A computational notebook on a 68-residue minibinder against a bacterial nucleotidyltransferase family protein

The target is a nucleotidyltransferase family protein from Gammaproteobacteria; the chain used here may be one domain of a longer protein. Enzymes of this family typically transfer a nucleotide onto an acceptor molecule. Structures and effects on binding are alike computed, by modelling each complex and judging its interface, and nothing here is measured. Whether any of these designs really binds is unknown.

Target sequence: MRVVIAILAAGKAARFGRQKLLETWRGNPVLEHVLTAATEAGSGNVLLVTGDEPFAELAANYSARVVCNPGFENGIGTSIAASADACDGETEALVIVLGDQPLVTAAHLRALVATWDGEEGGIVATSYADTQGPPVLFGSAYFSELASLNDDSGAKRILRAHAERVGTVTFEPAAFDVDTPDDLARLD

The site mixes nonpolar and charged surface. Leu103, Thr105 and Ala107 of the target form one patch, and Phe171, Pro173 and Phe176 offer further nonpolar surface. Around them lie acidic residues, among them Glu172, Asp177 and Asp183, and two basic ones, Arg26 and Arg186.

The binder is a small helical protein that meets this site with its first and fourth helices.

Starting design: SPSLLEQVAELMERFPDELSPYLELIANGEITSEDIREIARHLGVPEEMVSLWVAVRENAIRKARRAQ

In silico complex, binder last:
């Protein structure tokens, strides 16, 4: 079963608030925690979707394939689209992971895959509190729709449109994303 | 063996009656370091595990309020 894990590391106006993905937590950059989880969960099929910050050393250290998204300023949907476009015809599912979710674990990413029914029309989202979001696994039937995303709505529009197909795995730590330096301080 | 974060993810499921009384304190920003220590002692888990659990829930609540 061929599953690609794509880490979204291209930010809208990436210079806003500095390079948050390079801020350290427990001695490592935020992005490195996500790369570690994705690498340990996958079998070498990790994409790193970048904007104006290339993250070249981190990508090389984790054997992640860099996918440059020149349209990143138009919204996170363009980075999701770049992820889907980078999948080849053998790819059966795509897992979208945000680069600012340092509490995501390899075990959780594996649980998304294990919960997936293996059908190209399946979707498995992470559930936290009363909402759903990334990381999200999409079966290959959605790749054309994902590739058409061009705005800030991201995966939510697809999750709503196909709600009857969405399975879930609860993992509340994934709800934690890094937006400010204070967010990191609260983890210590 | 599960990592610290996997154990944090399971805390509410494992100890719903013990943790439910603190959910309002967390939502109101009233949870204290002493509360964290007492929870950890009562449950027999590391203080770091409880601290992370609180941080995750506080972050989620603050982000939900900012989105409104």
């Amino acid at each position: 079963m061929r599953v690609v894990i794509a880490i979204l590391a291209a930010g809208k106006a990436a210079r806003f608030g500095r390079q948050k993905l390079l801020e350290t937590w427990r001695g490592n950059p935020v992005l490195e925690h996500v790369l570690t989880a994705a690498t340990e969960a996958g079998s070498g099929n990790v994409l790193l979707v970048t904007g104006d910050e290339p993250f070249a050393e981190l990508a090389a250290n984790y054997s992640a394939r860099v996918v440059c998204n020149p349209g990143f300023e138009n919204g996170i949907g363009t980075s999701i689209a770049a992820s889907a476009d980078a999948c080849d015809g053998e790819t059966e599912a795509l897992v979208i992971v945000l680069g600012d979710q340092p509490l995501v674990t390899a075990a959780h990413l594996r649980a998304l895959v294990a919960t997936w029914d293996g059908e190209e029309g399946g979707i498995v989202a992470t559930s936290y509190a009363d909402t759903q979001g990334p990381p999200v696994l999409f079966g290959s039937a959605y790749f054309s729709e994902l590739a058409s995303l061009n705005d800030d709505s991201g995966a939510k529009r697809i999750l709503r449109a196909h709600a009857e197909r969405v399975g879930t795995v609860t993992f509340e730590p994934a709800a934690f994303d890094v937006d400010t330096p204070d967010d990191l301080a609260r983890l210590d | 063996s599960p990592s610290l974060l996997e154990q944090v993810a399971e805390l509410m499921e494992r100890f719903p009656d013990e943790l439910s009384p603190y959910l309002e304190l967390i939502a109101n920003g009233e949870i204290t370091s002493e509360d964290i220590r007492e929870i950890a002692r009562h449950l027999g888990v590391p203080e770091e595990m409880v601290s992370l659990w609180v941080a995750v829930r506080e972050n989620a609540i603050r982000k939900a309020r900012r989105a409104q």

In the starting model, helix 1 of the binder places Leu5 against the target's Leu103 and Thr105, Glu6 in a hydrogen bond with Thr105, and Ala9 against Phe171 and Pro173. On helix 4, Glu48 forms a salt bridge with the target's Arg26, Val56 rests on Glu172 and Pro173, and Asn59 touches Phe176 and hydrogen-bonds to Asp183. Lys63 sits among the target's Asp177, Asp179 and Asp183, while Arg62 lies close to Arg186, a residue of like charge. This is the first working design. Each variant below is compared with the working design of that moment.

The first variant puts methionine in place of Glu6 and glutamate in place of Arg57. Glu6, on helix 1, hydrogen-bonds to the target's Thr105 and also touches Ala107; Arg57, on helix 4, only grazes Glu172. The predicted effect is strongly negative, and the working design stays. The model does not settle on a reliable placement, so there are no new contacts to read. Methionine cannot replace the hydrogen bond of Glu6, and Glu57 brings a negative charge towards Glu172; either may contribute, but the pair cannot be separated.

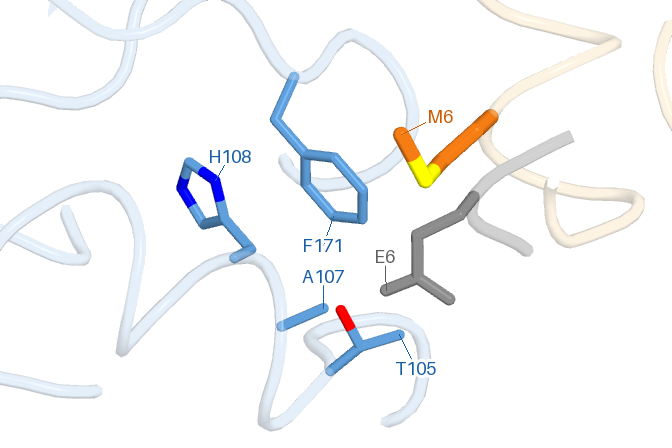
Methionine (orange) in place of the binder's Glu6 (gray), with the target's Thr105, Ala107, His108 and Phe171 in blue. Dashes in these pictures mark polar contacts in a single prediction; the text follows the consensus of the predictions, so the two can differ.

The next variant again has methionine in place of Glu6, now with alanine in place of Val56. Val56, on helix 4, rests on the target's Glu172 and Pro173. Together the substitutions are predicted to be highly damaging, and the working design is unchanged. Again the binder is not placed with confidence. Lost polarity at position 6 and a smaller nonpolar side chain at position 56 are both plausible causes, and neither is isolated.

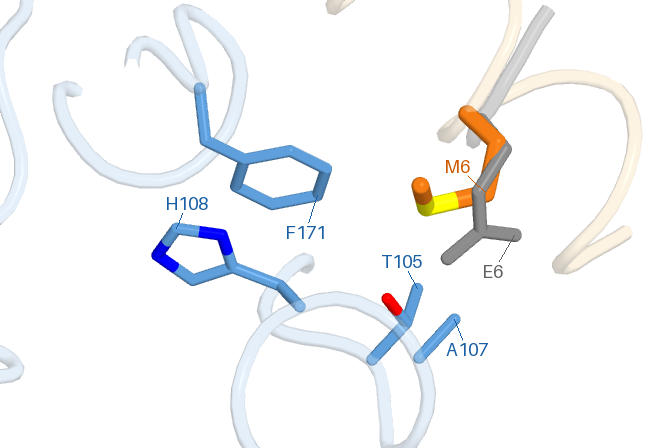
Methionine in place of the binder's Glu6, drawn with the target's Thr105, Ala107, His108 and Phe171.

Two substitutions on helix 4 follow: arginine in place of Ser51 and arginine in place of Ala64. Neither old residue has a steady contact with the target. The pair is predicted to boost binding, and both arginines are carried forward. Arg64 forms a salt bridge with the target's Asp130, while Arg51 makes only marginal contact with Asp188. The new pairing of opposite charges at position 64 is the likelier source of the gain, though the two were not tried apart.

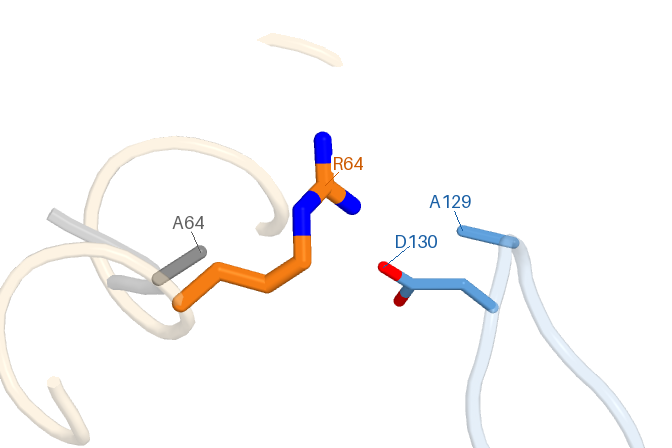
Arginine in place of the binder's Ala64, with the target's Ala129 and Asp130.

Isoleucine in place of Ala55 comes next, as a single substitution. Ala55 faces the target from the middle of helix 4 and touches Arg186. The substitution is predicted to be advantageous, and Ile55 joins the working design. It reaches Phe176 and Leu187 as well as Arg186. Elsewhere, Arg57 gains a salt bridge with Glu172, while Asn59 gives up its hydrogen bonds to Asp177 and Asp183. The larger nonpolar side chain probably suits the nonpolar surface of Phe176 and Leu187 better than alanine does.

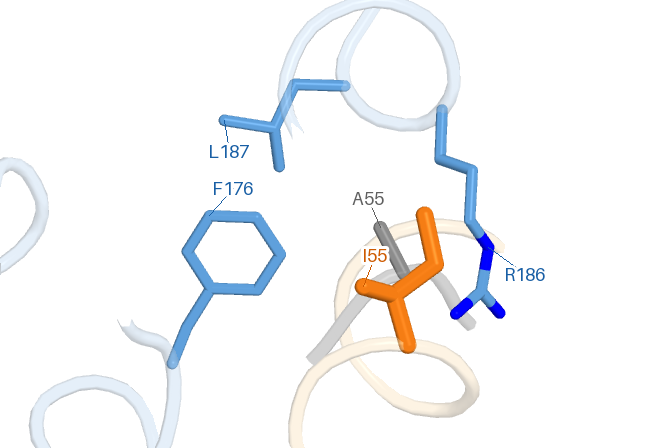
Isoleucine in place of the binder's Ala55, with the target's Phe176, Arg186 and Leu187.

The next variant has tyrosine in place of Arg57 and methionine in place of Arg64. In the working design, Arg57 forms a salt bridge with the target's Glu172, and Arg64 lies against Ala129. The predicted effect is negative, and large; the working design stands. No dependable pose emerges for the variant. Both substitutions remove a positive charge from a site with acidic residues nearby, which may be part of the trouble, but their shares are unknown.

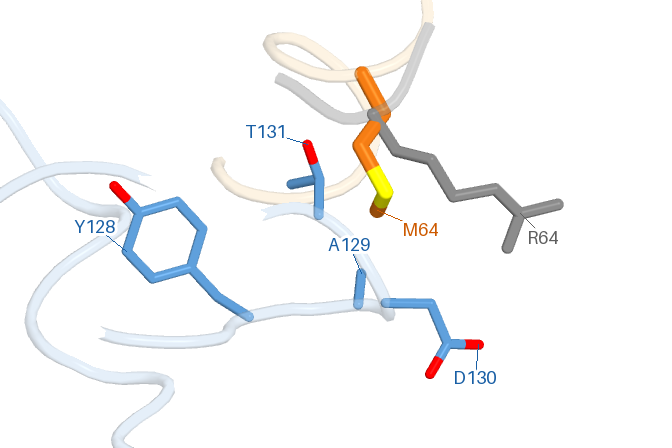
Methionine in place of the binder's Arg64, with the variant laid onto the working design's pose, beside the target's Tyr128, Ala129, Asp130 and Thr131.

Isoleucine in place of Ala9 is another single substitution. Ala9 lies on helix 1 against the target's Phe171 and Pro173, two nonpolar residues. The substitution is predicted to diminish binding severely, and Ala9 is kept. The model gives no trustworthy arrangement for Ile9. Since isoleucine is nonpolar too, its greater size is the likelier problem: the space beside Phe171 and Pro173 may be too small for it.

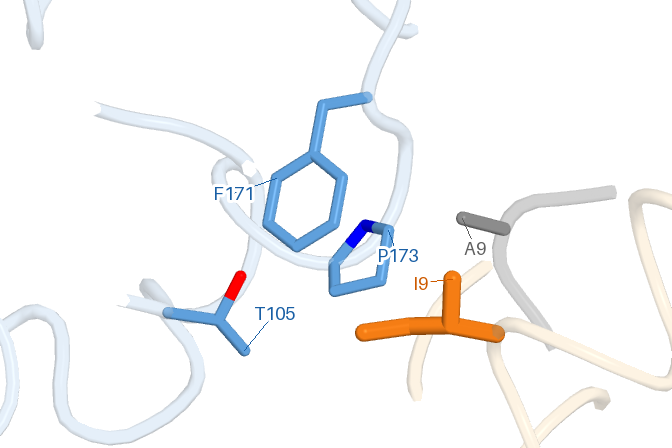
Isoleucine in place of the binder's Ala9, with the target's Thr105, Phe171 and Pro173.

Two neighbours on helix 4 change next: phenylalanine in place of Arg57 and lysine in place of Glu58. Arg57 is paired with the target's Glu172, and Glu58 with Arg186, each through a salt bridge. The pair is predicted to be strongly damaging, and neither substitution is kept. The variant's position on the target is too uncertain to describe contacts. Lys58 would set a positive charge near Arg186 where a negative one had been, a likely handicap, although the change at position 57 came with it.

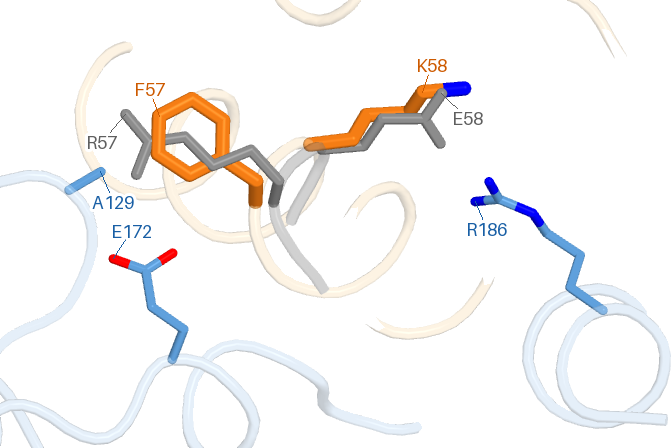
Phenylalanine in place of the binder's Arg57 and lysine in place of Glu58, laid onto the working design's pose, with the target's Ala129, Glu172 and Arg186.

Methionine in place of Val56 is tried alone. Val56 still touches the target's Glu172 and Pro173 from helix 4. The predicted effect is strongly negative, so valine remains. No contacts can be assigned to Met56 with confidence. Methionine is nonpolar like valine but longer, so a limit on size at this position is a reasonable inference.

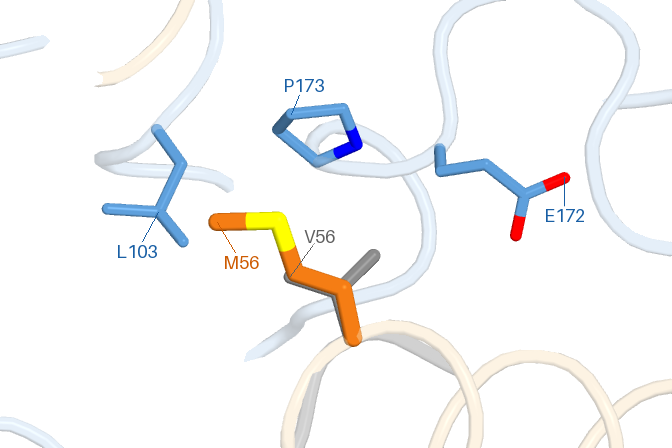
Methionine in place of the binder's Val56, with the target's Leu103, Glu172 and Pro173.

Proline in place of Leu5 is the next single substitution. Leu5 lies near the start of helix 1, against the target's Leu103 and Thr105. The variant is predicted to boost binding and becomes the working design. Pro5 keeps both contacts and adds Pro173. Elsewhere, the binder's Leu52 now touches Leu103, while Ala60 loses its contact with Tyr128. The extra nonpolar contacts may account for the gain.

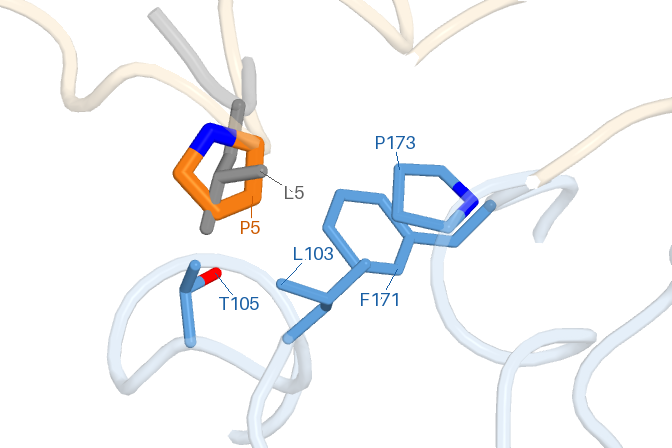
Proline in place of the binder's Leu5, with the target's Leu103, Thr105, Phe171 and Pro173.

Two aromatic residues then enter helix 1: tryptophan in place of Leu4 and phenylalanine in place of Glu6. Leu4 has only slight contact with the target's Arg26, whereas Glu6 holds its hydrogen bond to Thr105. The combination is predicted to be very damaging and is dropped. Its model is not firm enough to show what either new side chain touches. Phenylalanine cannot supply the hydrogen bond made by Glu6, a likely cost, but the bulky Trp4 may also matter.

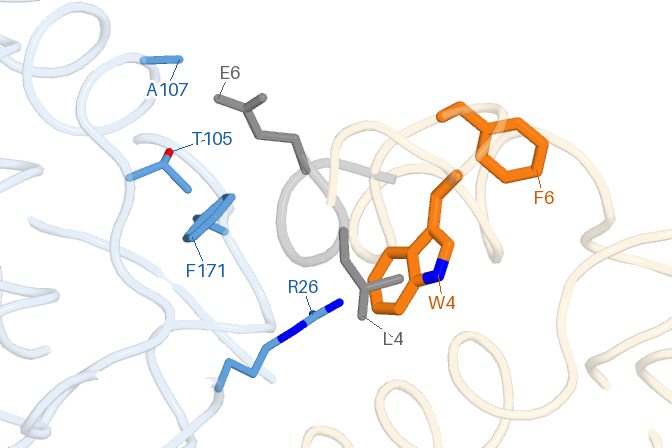
Phenylalanine in place of the binder's Glu6 and tryptophan in place of Leu4, laid onto the working design's pose, with the target's Arg26, Thr105, Ala107 and Phe171.

The following variant has aspartate in place of Glu6 and serine in place of Asn59. Glu6 hydrogen-bonds to the target's Thr105 and lies against it; Asn59, on helix 4, touches Ala175 and Phe176. Binding is predicted to improve, and both substitutions are carried forward. Asp6 keeps the hydrogen bond and the contact with Thr105, and Ser59 still touches Ala175 and Phe176. The listed contacts are the same, so they do not explain the gain; they show only that these shorter polar residues can do the same jobs.

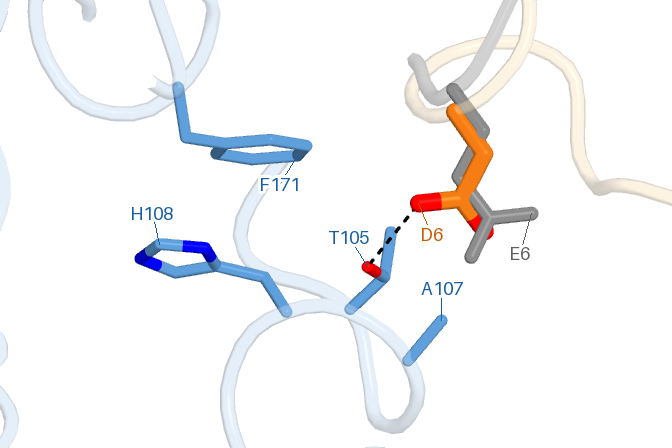
Aspartate in place of the binder's Glu6, with the target's Thr105, Ala107, His108 and Phe171.

Leucine in place of Asp6 is next combined with phenylalanine in place of Ala60. Asp6 holds the hydrogen bond to the target's Thr105, and Ala60, on helix 4, lies at the edge of contact with Ala129, Glu172 and Ala175. The predicted effect is negative by a wide margin, and the working design does not change. Phe60 gains contact with Tyr128, Ala129 and Glu172, but Leu6 barely reaches Thr105 and has no hydrogen bond. That loss may outweigh the added aromatic surface, though the two effects are not separated.

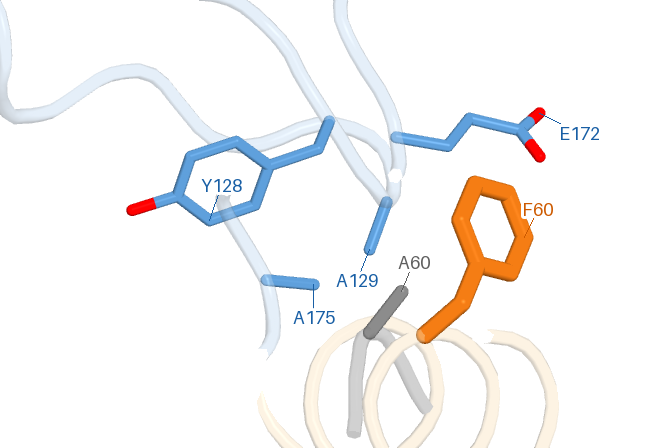
Phenylalanine in place of the binder's Ala60, with the target's Tyr128, Ala129, Glu172 and Ala175.

Lysine in place of Glu30 lies in a loop of the binder, away from the interface. Glu30 has no steady contact with the target. The substitution is predicted to be tolerated, with binding about the same, and the working design keeps Glu30. Lys30 makes no steady contact either, which fits the absence of a clear effect even though the charge is reversed.

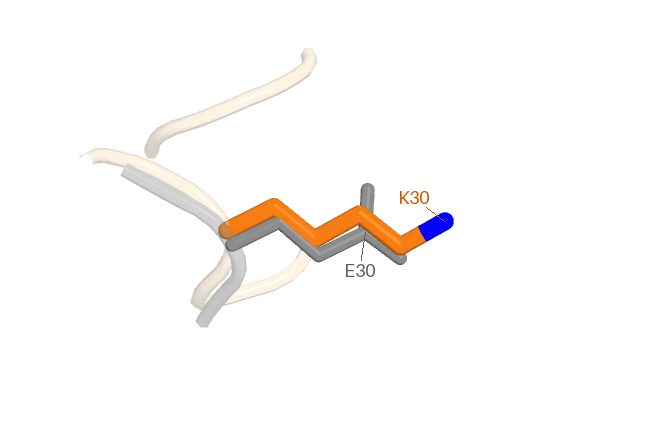
Lysine in place of the binder's Glu30, where no target residue is close enough to be drawn.

A triple variant has asparagine in place of Ser3, phenylalanine in place of Ile55 and arginine in place of Lys63. Ser3 grazes the target's Thr105; Ile55 lies against Phe176, Arg186 and Leu187; Lys63 touches Tyr128 and Ala175 and forms a salt bridge with Asp177. The set is predicted to diminish binding greatly, and none of it is kept. Yet Phe55 keeps the old contacts and adds Asp183, and Arg63 keeps its salt bridge while adding hydrogen bonds to Tyr128 and to the backbone of Ala175. Only the slight touch of residue 3 is lost. The contacts do not explain so large a fall.

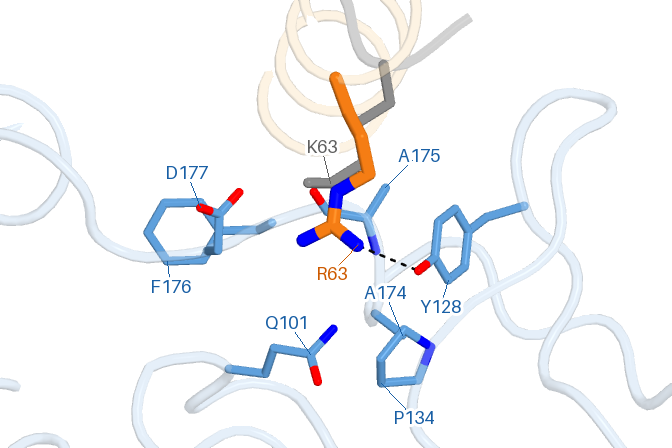
Arginine in place of the binder's Lys63, with the target's Gln101, Tyr128, Pro134, Ala174, Ala175, Phe176 and Asp177.

Another triple variant has leucine in place of Pro5, arginine in place of Gln7 and alanine in place of Ile55. Pro5 lies against the target's Leu103 and Thr105, Gln7 has no steady contact, and Ile55 covers Phe176, Arg186 and Leu187. The predicted effect is strongly negative, and the working design is retained. Leu5 adds contact with Trp25, but Ala55 no longer touches Leu187, and the binder's Leu52 moves from Leu103 to Leu187. Reduced nonpolar cover from Ala55 is a plausible contributor, within a set that cannot be divided.

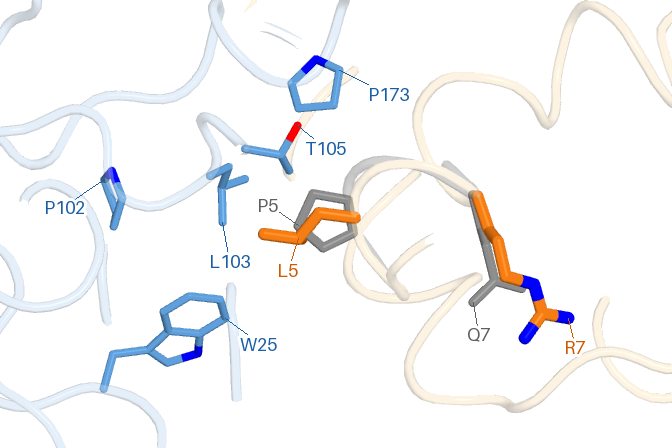
Leucine in place of the binder's Pro5 and arginine in place of Gln7, with the target's Trp25, Pro102, Leu103, Thr105 and Pro173.

The next variant combines proline in place of Asp17, leucine in place of Ile55 and alanine in place of Arg64. Asp17, on helix 2, has no steady target contact; Ile55 touches Phe176, Arg186 and Leu187; Arg64 has faint contact with Ala129 and Thr131. Binding is predicted to be plainly weaker, and the substitutions are set aside. Leu55 keeps all three contacts, and Ala64 lies against Ala129. Met12 gains contact with Glu172, while Arg57 loses its salt bridge there. These mixed changes do not single out a cause.

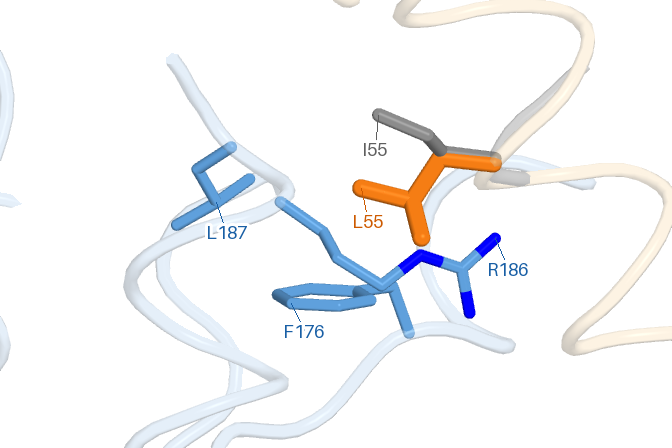
Leucine in place of the binder's Ile55, with the target's Phe176, Arg186 and Leu187.

Three substitutions come together next: histidine in place of Phe15, serine in place of Pro46 and glutamate in place of Arg57. Phe15 and Pro46 lie in loops without steady target contact, and Arg57 forms a salt bridge with the target's Glu172. The set is predicted to be advantageous, and all three enter the working design. Glu57 has no steady contact, so that salt bridge is gone, but Met12 now touches Glu172, Ala60 touches Ala129, and Arg64 lies against Asp130. These contacts may offset the loss; which substitution brings the benefit is unknown.

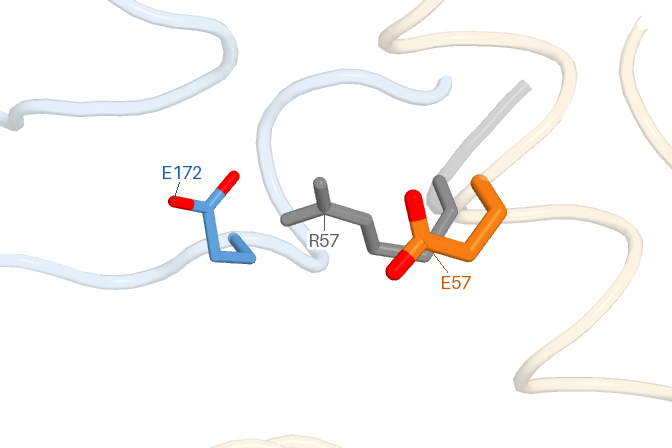
Glutamate in place of the binder's Arg57, with the target's Glu172.

One more variant pairs valine in place of Asp6 with serine in place of Arg64. Asp6 hydrogen-bonds to the target's Thr105, and Arg64 lies against Ala129 and Asp130, with a salt bridge to the latter. The predicted effect is negative and large, and the working design is left as it was. Val6 still touches Thr105 but has no hydrogen bond, and Ser64 has no steady contact. Losing both polar links is a likely reason, without showing which matters more.

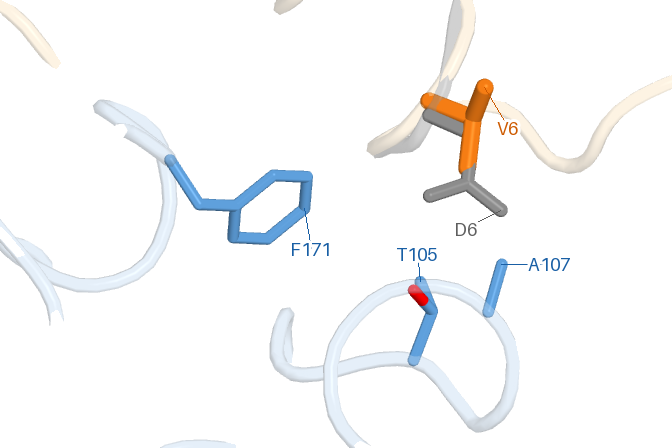
Valine in place of the binder's Asp6, with the target's Thr105, Ala107 and Phe171.

The best design overall is therefore the one carrying Pro5, Asp6, His15, Ser46, Arg51, Ile55, Glu57, Ser59 and Arg64. It is predicted to be far better than the starting design, with a confidently modelled interface.

Final design: SPSLPDQVAELMERHPDELSPYLELIANGEITSEDIREIARHLGVSEEMVRLWVIVEESAIRKRRRAQ

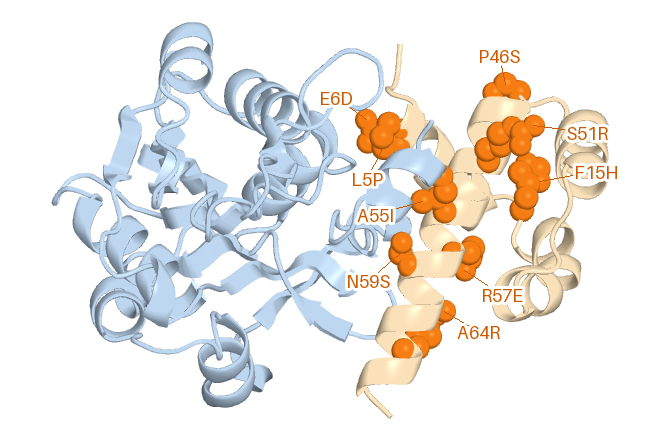
The whole final complex, with the target in pale blue, the binder in pale orange, and side chains that differ from the start as orange spheres.

For this target, the predictions favor a binder that joins compact nonpolar contacts to well-placed charges. On helix 1, position 5 does well with proline, which touches the target's Leu103 and Thr105. Position 6 favors a short acidic residue that hydrogen-bonds to Thr105: every variant with a nonpolar residue there fares far worse, though always alongside another substitution. Position 9 calls for something small beside Phe171 and Pro173, since isoleucine alone is predicted to be very damaging.

On helix 4, valine at position 56 suits Glu172 and Pro173. Methionine alone is strongly unfavorable, and alanine also fares badly, though only in a pair. Isoleucine at position 55 clearly improves on alanine against Phe176, Arg186 and Leu187; phenylalanine, leucine and a return to alanine appear only in losing combinations, so their own effects remain uncertain. Serine is acceptable at position 59, where it keeps the contacts with Ala175 and Phe176.

Charge should answer charge. In the final model, Glu48 pairs with the target's Arg26, Glu58 with Arg186, Arg62 with Asp183, Lys63 with Asp177, and Arg64 with Asp130. Arginine at position 64 enters with a gain, and its three replacements all sit in losing variants, so it is worth keeping, with the caution that it was never tested alone. Position 57 warns against applying the rule too simply: glutamate there appears in both a losing and a winning set, so a salt bridge with Glu172 does not seem essential.

The predictions advise against nonpolar residues at position 6, extra bulk at positions 9 and 56, and casual removal of the charges facing Arg186 and Asp130. They also caution against counting contacts alone, because some variants gain contacts and are still predicted to bind less well.